Student: An arginine stands out in a loop of this bacterial RidA family protein, just past a helix ending in histidine. What does an antibody Fv need to bind there?

The target sequence: MSRTRCVSVSSNLGTVLASAHLTFDDVVKCNVFLVDMADFPALNEVYASHFREPFPARTTIGVASLPLGARVEIEMVAIAPSN

The starting Fv: VH: QVQLQQSGAELVKPGASVKLSCKASGYTYPRYRIYWVKQRPGQGLEWIGEIFISAGVKNFNEKFKSKATLTVDKSSSTAYMQLSSLTSEDSAVYYCTRNQGLAYWGQGTLVTVSA VL: DIQMTQSPASLSVSVGETVTITCRASENIYNYLAWYQQKQGKSPQLLVYAASYLADGVPSRFSGSGSGTQYSLKINSLQSEDFGSYYCQHSFKRSVTFGGGTKLEIK

The two are predicted to dock like this:
């Protein structure tokens, strides 16, 4: 799975998933890293709009800093179906 | 190979119910959704709803929420759609399709509602 | 909910021409957009997913583009087998809506 820096959760992560022929429905775990926990409600609103039930498991934590000055980073684990 | 095989054509009377099936084969992992789509003759495509196979979770187009009932038999990898209180407006081809890029469509089931 | 406006409704063109079909969404759909081709009497077939990714086996003369609320399907050097109906479809915010369709007729 690739890591993406997210200014918008949907655009970057959706593109990475699509390049591997996957969608958000294939995601089973999300790890969310925030520099400022005050951003959590806004993040959560955008996050919820991109997933359908059942939602993946999610861990969200505050961190001191992120690479390249990013304010949010999201890592996803997906399961690809076999042919 | 992934395949979606739908049940055969139905000729039914107004007021009756019909249950359509969509059997998935060639899948090795059960985390996928089956979408149901309606197409009246000469008309466009209309989403009815979806069911997530492994958990049975459903989402509906509000227009069809009282018309359609979606179920799944996990052991046979078969999704079902029951249409109730049939009228002539329900005469259509009904497709099932899966959510991974929507690349796999069933062949369609023609439902004809006639008195 | 999110409305999809597809244009044109029909188009009559010659083999070899380039065509563009558009879909506008009433709000941002974040590239959750697919394009389908349906030939008469057949099931729809996926052409493009995630706005710009070609499905397996789709000829390179097809391409998808766009972002936000405006998306396009382009067919370069139209072939006789390309006639039929084309539909866009969004799958954002737990709903699915198809565009009204474009009937592509060969002159």
């Amino acid at each position: 799975m690739s890591r993406t820096r997210c200014v918008s959760v949907s655009s970057n992560l959706g593109t990475v998933l699509a390049s591997a022929h996957l969608t958000f429905d294939d995601v089973v775990k999300c790890n969310v890293f925030l520099v400022d926990m005050a951003d959590f409600p806004a993040l959560n609103e955008v996050y919820a709009s991109h997933f359908r039930e059942p939602f993946p498991a999610r861990t969200t934590i505050g961190v001191a800093s992120l690479p390249l000055g990013a304010r949010v980073e999201i890592e996803m684990v997906a399961i690809a179906p076999s042919n | 190979q992934v395949q979606l095989q739908q049940s055969g054509a139905e000729l039914v009377k107004p007021g009756a119910s019909v249950k359509l099936s969509c059997k998935a084969s060639g899948y090795t992992y059960p985390r996928y959704r089956i979408y149901w789509v309606k197409q009246r003759p000469g008309q466009g495509l209309e989403w009815i709803g979806e069911i997530f196979i492994s958990a049975g979770v459903k989402n509906f187009n509000e227009k069809f929420k009282s018309k359609a009932t979606l179920t799944v038999d996990k052991s046979s990898s078969t999704a079902y759609m029951q249409l109730s209180s049939l009228t002539s407006e329900d005469s259509a081809v009904y497709y099932c399709t899966r959510n991974q890029g929507l690349a796999y469509w069933g062949q369609g089931t023609l439902v004809t509602v006639s008195a | 909910d999110i409305q999809m406006t597809q244009s044109p409704a029909s188009l009559s063109v010659s083999v070899g021409e380039t065509v563009t079909i558009t879909c506008r969404a009433s709000e941002n759909i974040y590239n959750y957009l697919a394009w389908y081709q349906q030939k008469q009497g057949k099931s729809p077939q996926l052409l493009v997913y995630a706005a710009s990714y070609l499905a397996d086996g789709v000829p390179s003369r097809f391409s998808g583009s766009g972002s936000g609320t405006q998306y396009s399907l382009k067919i370069n050097s139209l072939q006789s087998e390309d006639f039929g109906s084309y539909y866009c479809q969004h799958s954002f915010k737990r709903s699915v809506t198809f565009g009204g369709g474009t009937k592509l007729e060969i002159k």

Tutor: Every structure and binding effect here comes from computer prediction, not from an experiment. Numbering is sequential along each chain. Antibody residues are marked heavy or light, and the rest are the target's. Each variant is compared with the template, the best design so far.

Student: What happens with heavy p.Phe52Gly / light p.Phe92Trp, in CDR-H2 and CDR-L3?

Tutor: The starting Fv has no reliable placement on the target, so its contacts are unknown. This variant ranks lower and is no easier to place.

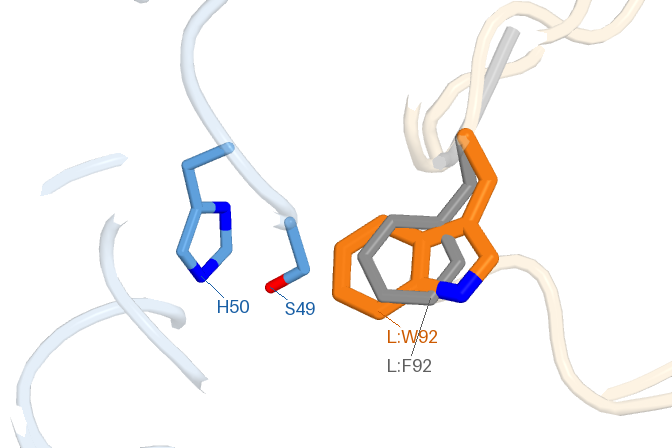
Light p.Phe92Trp with target Ser49 and His50, showing the old side chain in gray, the new in orange and target residues in blue. Here and below, any dashes link polar atoms that lie close in one sampled model; the discussion ignores those that don't recur across predictions.

Student: And heavy p.Phe52Ile / light p.Tyr49Phe / light p.Ser91Ala, in CDR-H2, the framework and CDR-L3?

Tutor: A predicted loss. One ring and two hydroxyls go, but no dependable contacts show which matters.

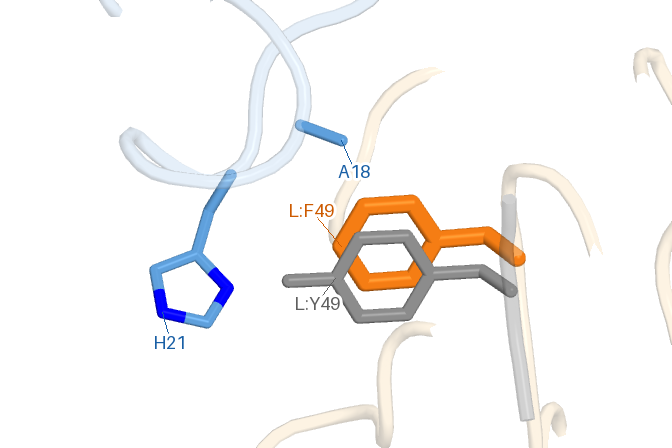
Light p.Tyr49Phe with target Ala18 and His21.

Student: What about light p.Phe92Leu alone?

Tutor: Trading the ring for a smaller aliphatic group ranks lower, with the placement still uncertain.

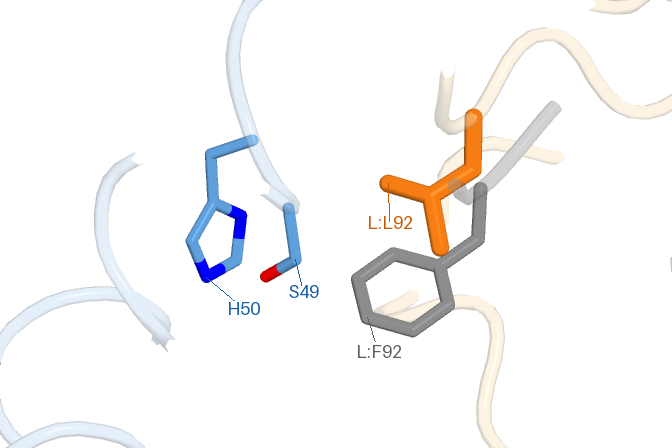
Light p.Phe92Leu with target Ser49 and His50.

Student: How does light p.Tyr30Phe/p.Tyr49Phe/p.Ser95Asp fare, spanning CDR-L1, the framework and CDR-L3?

Tutor: About level, so the template stays. A pose does emerge: light Phe30 rests against Val7 and His50, light Phe49 meets His21, and light Asp95 grazes Arg52. Those contacts bring no clear advantage.

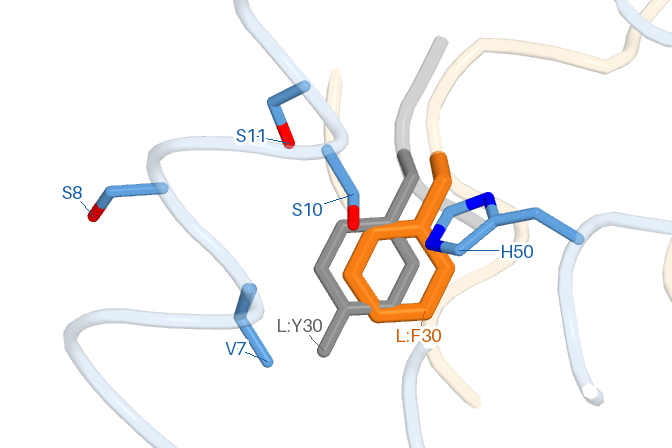
Light p.Tyr30Phe with target Val7, Ser11 and His50.

Student: And heavy p.Thr28Glu / light p.Tyr32Phe, in each chain's first CDR?

Tutor: Adding that acid and removing that hydroxyl ranks lower, without a trustworthy pose to explain it.

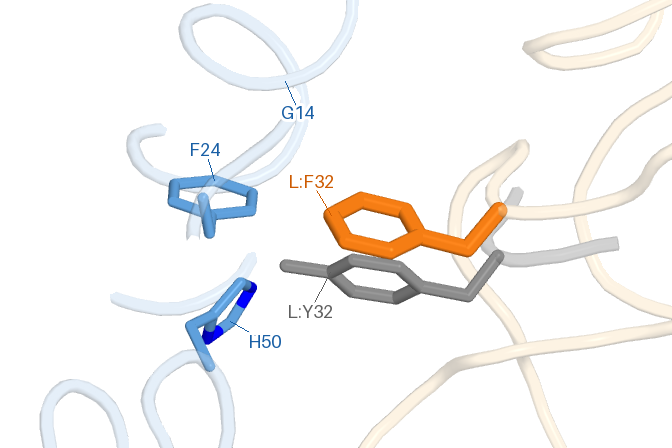
Light p.Tyr32Phe with target Gly14, Phe24 and His50.

Student: Light p.Arg94Ile makes a charged CDR-L3 position hydrophobic. What follows?

Tutor: A predicted loss. Polarity may matter there, though neither side chain can be placed.

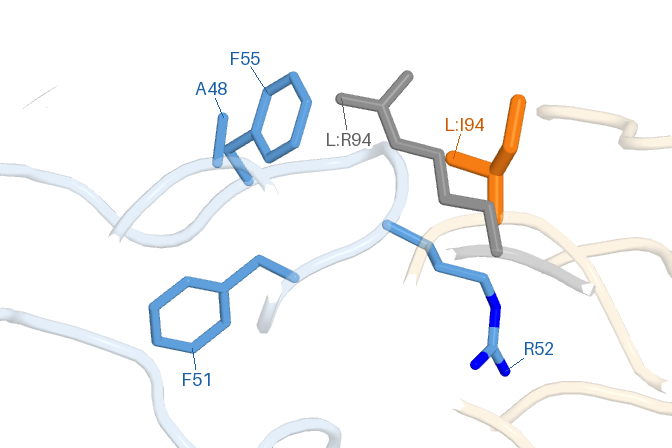
Light p.Arg94Ile with target Ala48, Phe51, Arg52 and Phe55.

Student: What of light p.Tyr30Phe/p.Tyr49Asp/p.Phe92Arg?

Tutor: It ranks lower. Two aromatics become charged, but the interface is unresolved and no single mutation can be blamed.

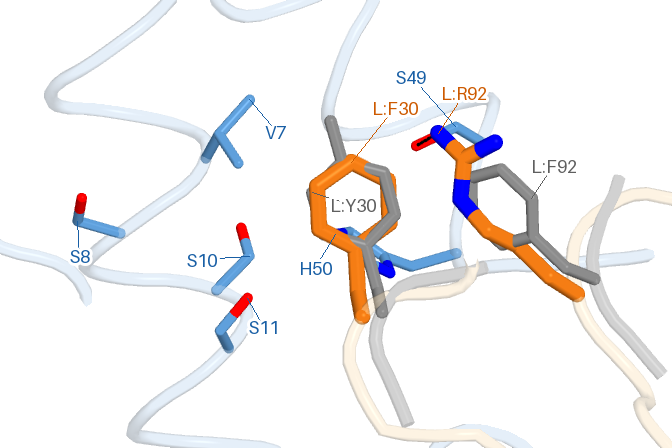
Light p.Tyr30Phe/p.Phe92Arg with target Val7, Ser11, Ser49 and His50.

Student: And heavy p.Thr28Arg/p.Arg33Ile, which relocates a positive charge within CDR-H1?

Tutor: That is also a predicted loss, with no firm contacts to interpret.

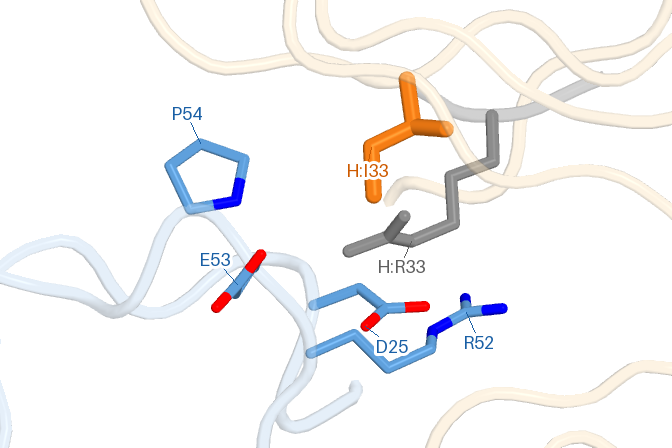
Heavy p.Arg33Ile with target Asp25, Arg52, Glu53 and Pro54.

Student: How about heavy p.Gln100Met / light p.Arg94Lys, in each chain's third CDR?

Tutor: The ranking hardly moves, and the pose stays unsettled. Lysine keeps the positive charge, which may make it tolerable. The starting Fv remains the template.

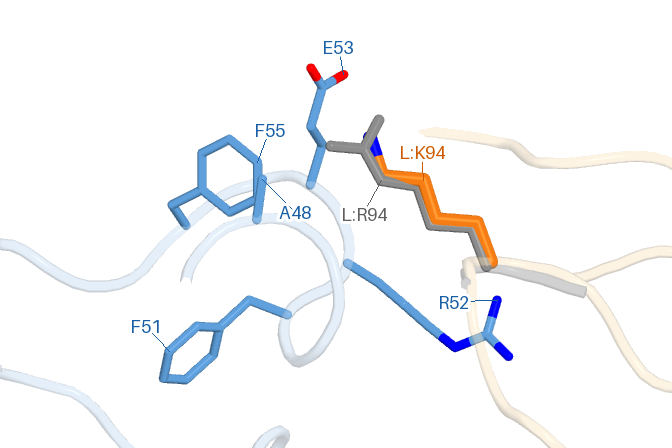
Light p.Arg94Lys with target Ala48, Phe51, Arg52 and Phe55.

Student: What does light p.Tyr32Glu do, replacing a CDR-L1 tyrosine whose contacts are unknown?

Tutor: It ranks far higher and becomes the template. The Fv now has a defined pose, with light Glu32 lying against Phe24 and His50 and hydrogen bonding to His50. A carboxylate is a good partner for a histidine NH, so this pairing probably anchors the interface.

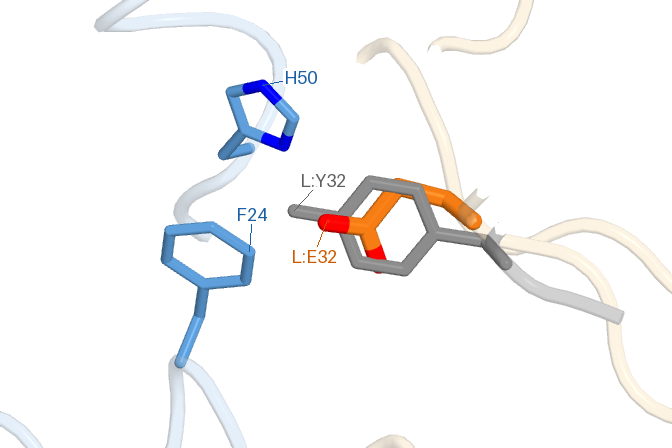
Light p.Tyr32Glu with target Phe24 and His50.

Student: And light p.Phe92Trp on this template?

Tutor: Light Phe92 sits against Ser49 and His50, and the variant ranks lower. Tryptophan keeps both partners, but light Tyr30 loses its packing with Val46, and light Glu32 its packing with His50. The larger ring seems to displace its neighbours.

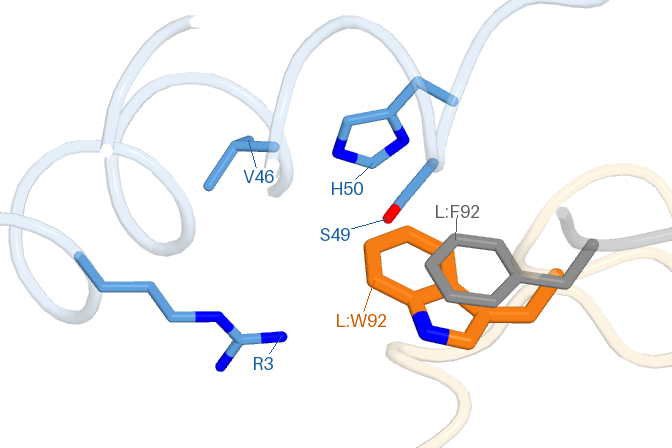
Light p.Phe92Trp with target Val46, Ser49 and His50.

Student: What about light p.Tyr53Phe/p.Ser91Arg?

Tutor: Light Tyr53, in CDR-L2, touches Ala18 and Ser19, while light Ser91 hydrogen bonds to Arg52 through its backbone. The pair gives a predicted gain and is carried forward. Light Phe53 also reaches Thr15, and light Arg91 keeps the backbone bond while adding a salt bridge to Asp25. Broader helix coverage, charge pairing or both could be responsible.

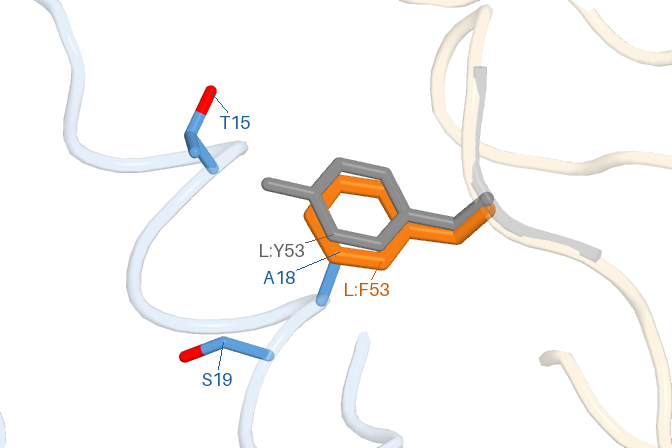
Light p.Tyr53Phe with target Thr15, Ala18 and Ser19.

Student: And light p.Tyr30Arg/p.Asn31His/p.Tyr49Ala?

Tutor: Light Tyr30 leans on Val46 and His50, and light Asn31 has no lasting partner. Light Tyr49 covers Ala18, hydrogen bonding to its backbone and to His21. The predicted loss is large. Light Arg30 keeps the same partners, but light His31 and light Ala49 hold nothing steadily. Despite new contacts elsewhere, Arg52 loses its packing with heavy Arg33 and its backbone bonds from light Arg91 and light Arg94. Removing the framework ring may shift the Fv, though that mutation isn't isolated.

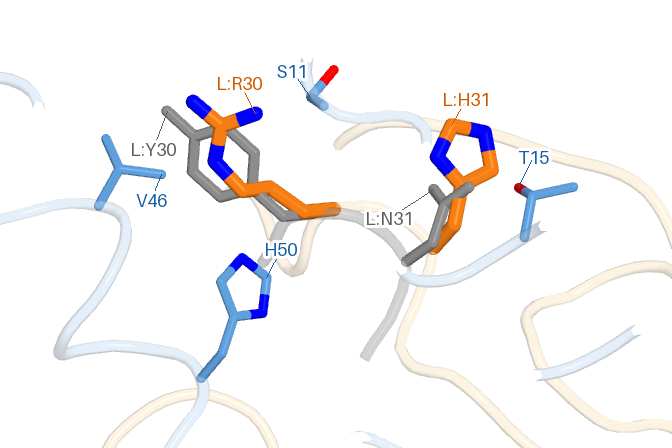
Light p.Tyr30Arg/p.Asn31His with target Ser11, Thr15, Val46 and His50.

Student: How does heavy p.Gln100Arg / light p.Tyr30Val compare?

Tutor: Heavy Gln100 only brushes Asp25 and Asp26, and light Tyr30 still contacts Val46 and His50. This variant ranks higher and takes over as template. Heavy Arg100 forms a salt bridge with Asp26, light Val30 nestles among Val7, Ser11 and His50, and light Asn31 gains a hydrogen bond to Ser11. The acidic patch plausibly suits arginine, and compact valine may let CDR-L1 settle closer.

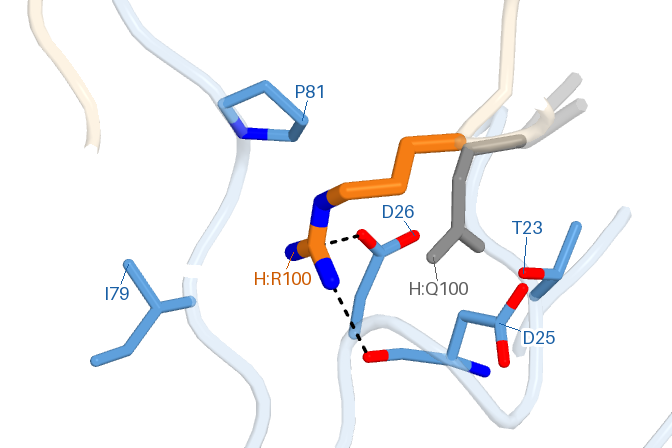
Heavy p.Gln100Arg with target Asp25, Asp26 and Pro81.

Student: What comes of heavy p.Tyr35Trp / light p.Tyr49Phe / light p.Arg94Gln?

Tutor: Heavy Tyr35, in CDR-H1, presses on Arg52. Light Tyr49 covers Ala18 and bonds to its backbone. Light Arg94 touches Phe55, hydrogen bonds to Ala48's backbone and uses its own backbone to hold Arg52. The result is a predicted gain, and all three are kept.

Heavy Trp35 scarcely reaches Arg52, while light Phe49 lies over Ala18 and His21. Light Gln94 bonds to the backbones of Ala48 and Phe51 and rests against Arg52. Heavy Asn59 gains a bond to Glu53's backbone, although light Arg91 and light Ser95 lose backbone bonds to Arg52. A neutral amide may fit better beside that target arginine, but the credit can't be divided.

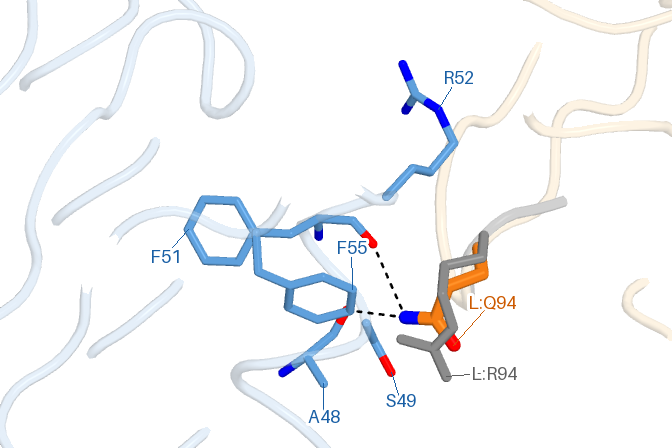
Light p.Arg94Gln with target Ala48, Phe51, Arg52 and Phe55.

Student: And heavy p.Val57Met/p.Gly101Thr?

Tutor: Heavy Val57, in CDR-H2, contacts Glu53 and Pro54, and heavy Gly101, in CDR-H3, skims His21. The ranking is essentially unchanged, so the template stands. Methionine keeps the same partners. Threonine meets His21 and Leu22 and, along with heavy Arg100, bonds to His21's backbone. Why the extra contacts yield nothing is unclear.

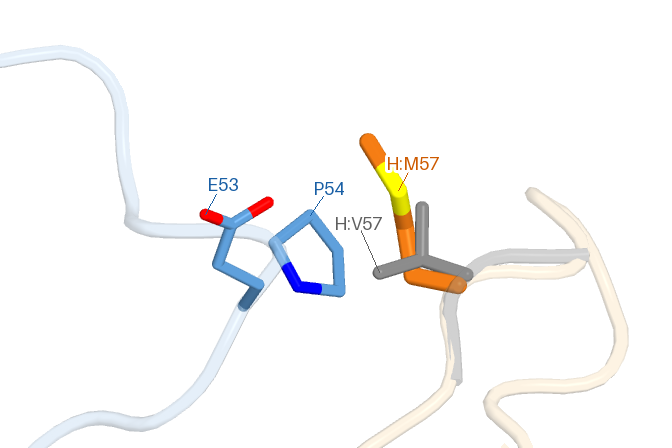
Heavy p.Val57Met with target Glu53 and Pro54.

Student: Which design ranks highest overall?

Tutor: The one carrying heavy p.Tyr35Trp/p.Gln100Arg and light p.Tyr30Val/p.Tyr32Glu/p.Tyr49Phe/p.Tyr53Phe/p.Ser91Arg/p.Arg94Gln. It ranks far above the start, with a confidently predicted interface.

Its sequence: VH: QVQLQQSGAELVKPGASVKLSCKASGYTYPRYRIWWVKQRPGQGLEWIGEIFISAGVKNFNEKFKSKATLTVDKSSSTAYMQLSSLTSEDSAVYYCTRNRGLAYWGQGTLVTVSA VL: DIQMTQSPASLSVSVGETVTITCRASENIVNELAWYQQKQGKSPQLLVFAASFLADGVPSRFSGSGSGTQYSLKINSLQSEDFGSYYCQHRFKQSVTFGGGTKLEIK

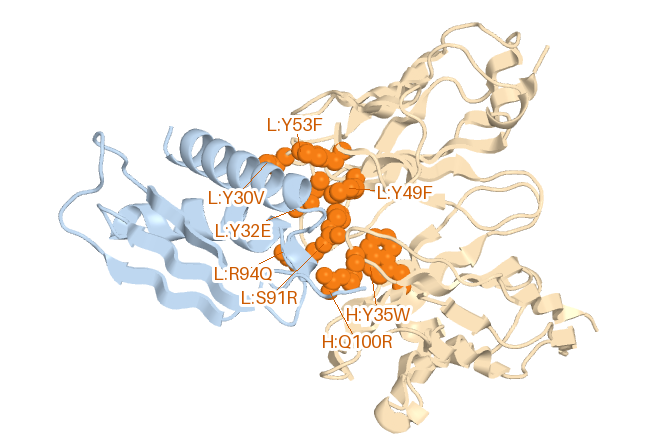
The whole final complex, with the target pale blue, the binder pale orange and side chains that differ from the start as orange spheres.

Student: So what does this target want from a binder?

Tutor: Most clearly, the predictions favor glutamate at light 32, facing His50, the only gain traced to one mutation. In combinations, they favor arginines at light 91 and heavy 100 for Asp25 and Asp26, and phenylalanines at light 49 and light 53 around Ala18. They also favor compact valine at light 30 and glutamine at light 94 for the target's backbone.

Unchanged residues share the modelled interface: heavy Glu50 pairs with Arg52, heavy Arg33 pairs with Asp25, and heavy Phe52 and heavy Val57 cover Pro54.

Keep phenylalanine at light 92, where leucine and tryptophan both rank lower. Avoid isoleucine at light 94, and be wary of removing the rings at light 49 and heavy 52 or the charge at heavy 33, though those three warnings rest on combined mutations.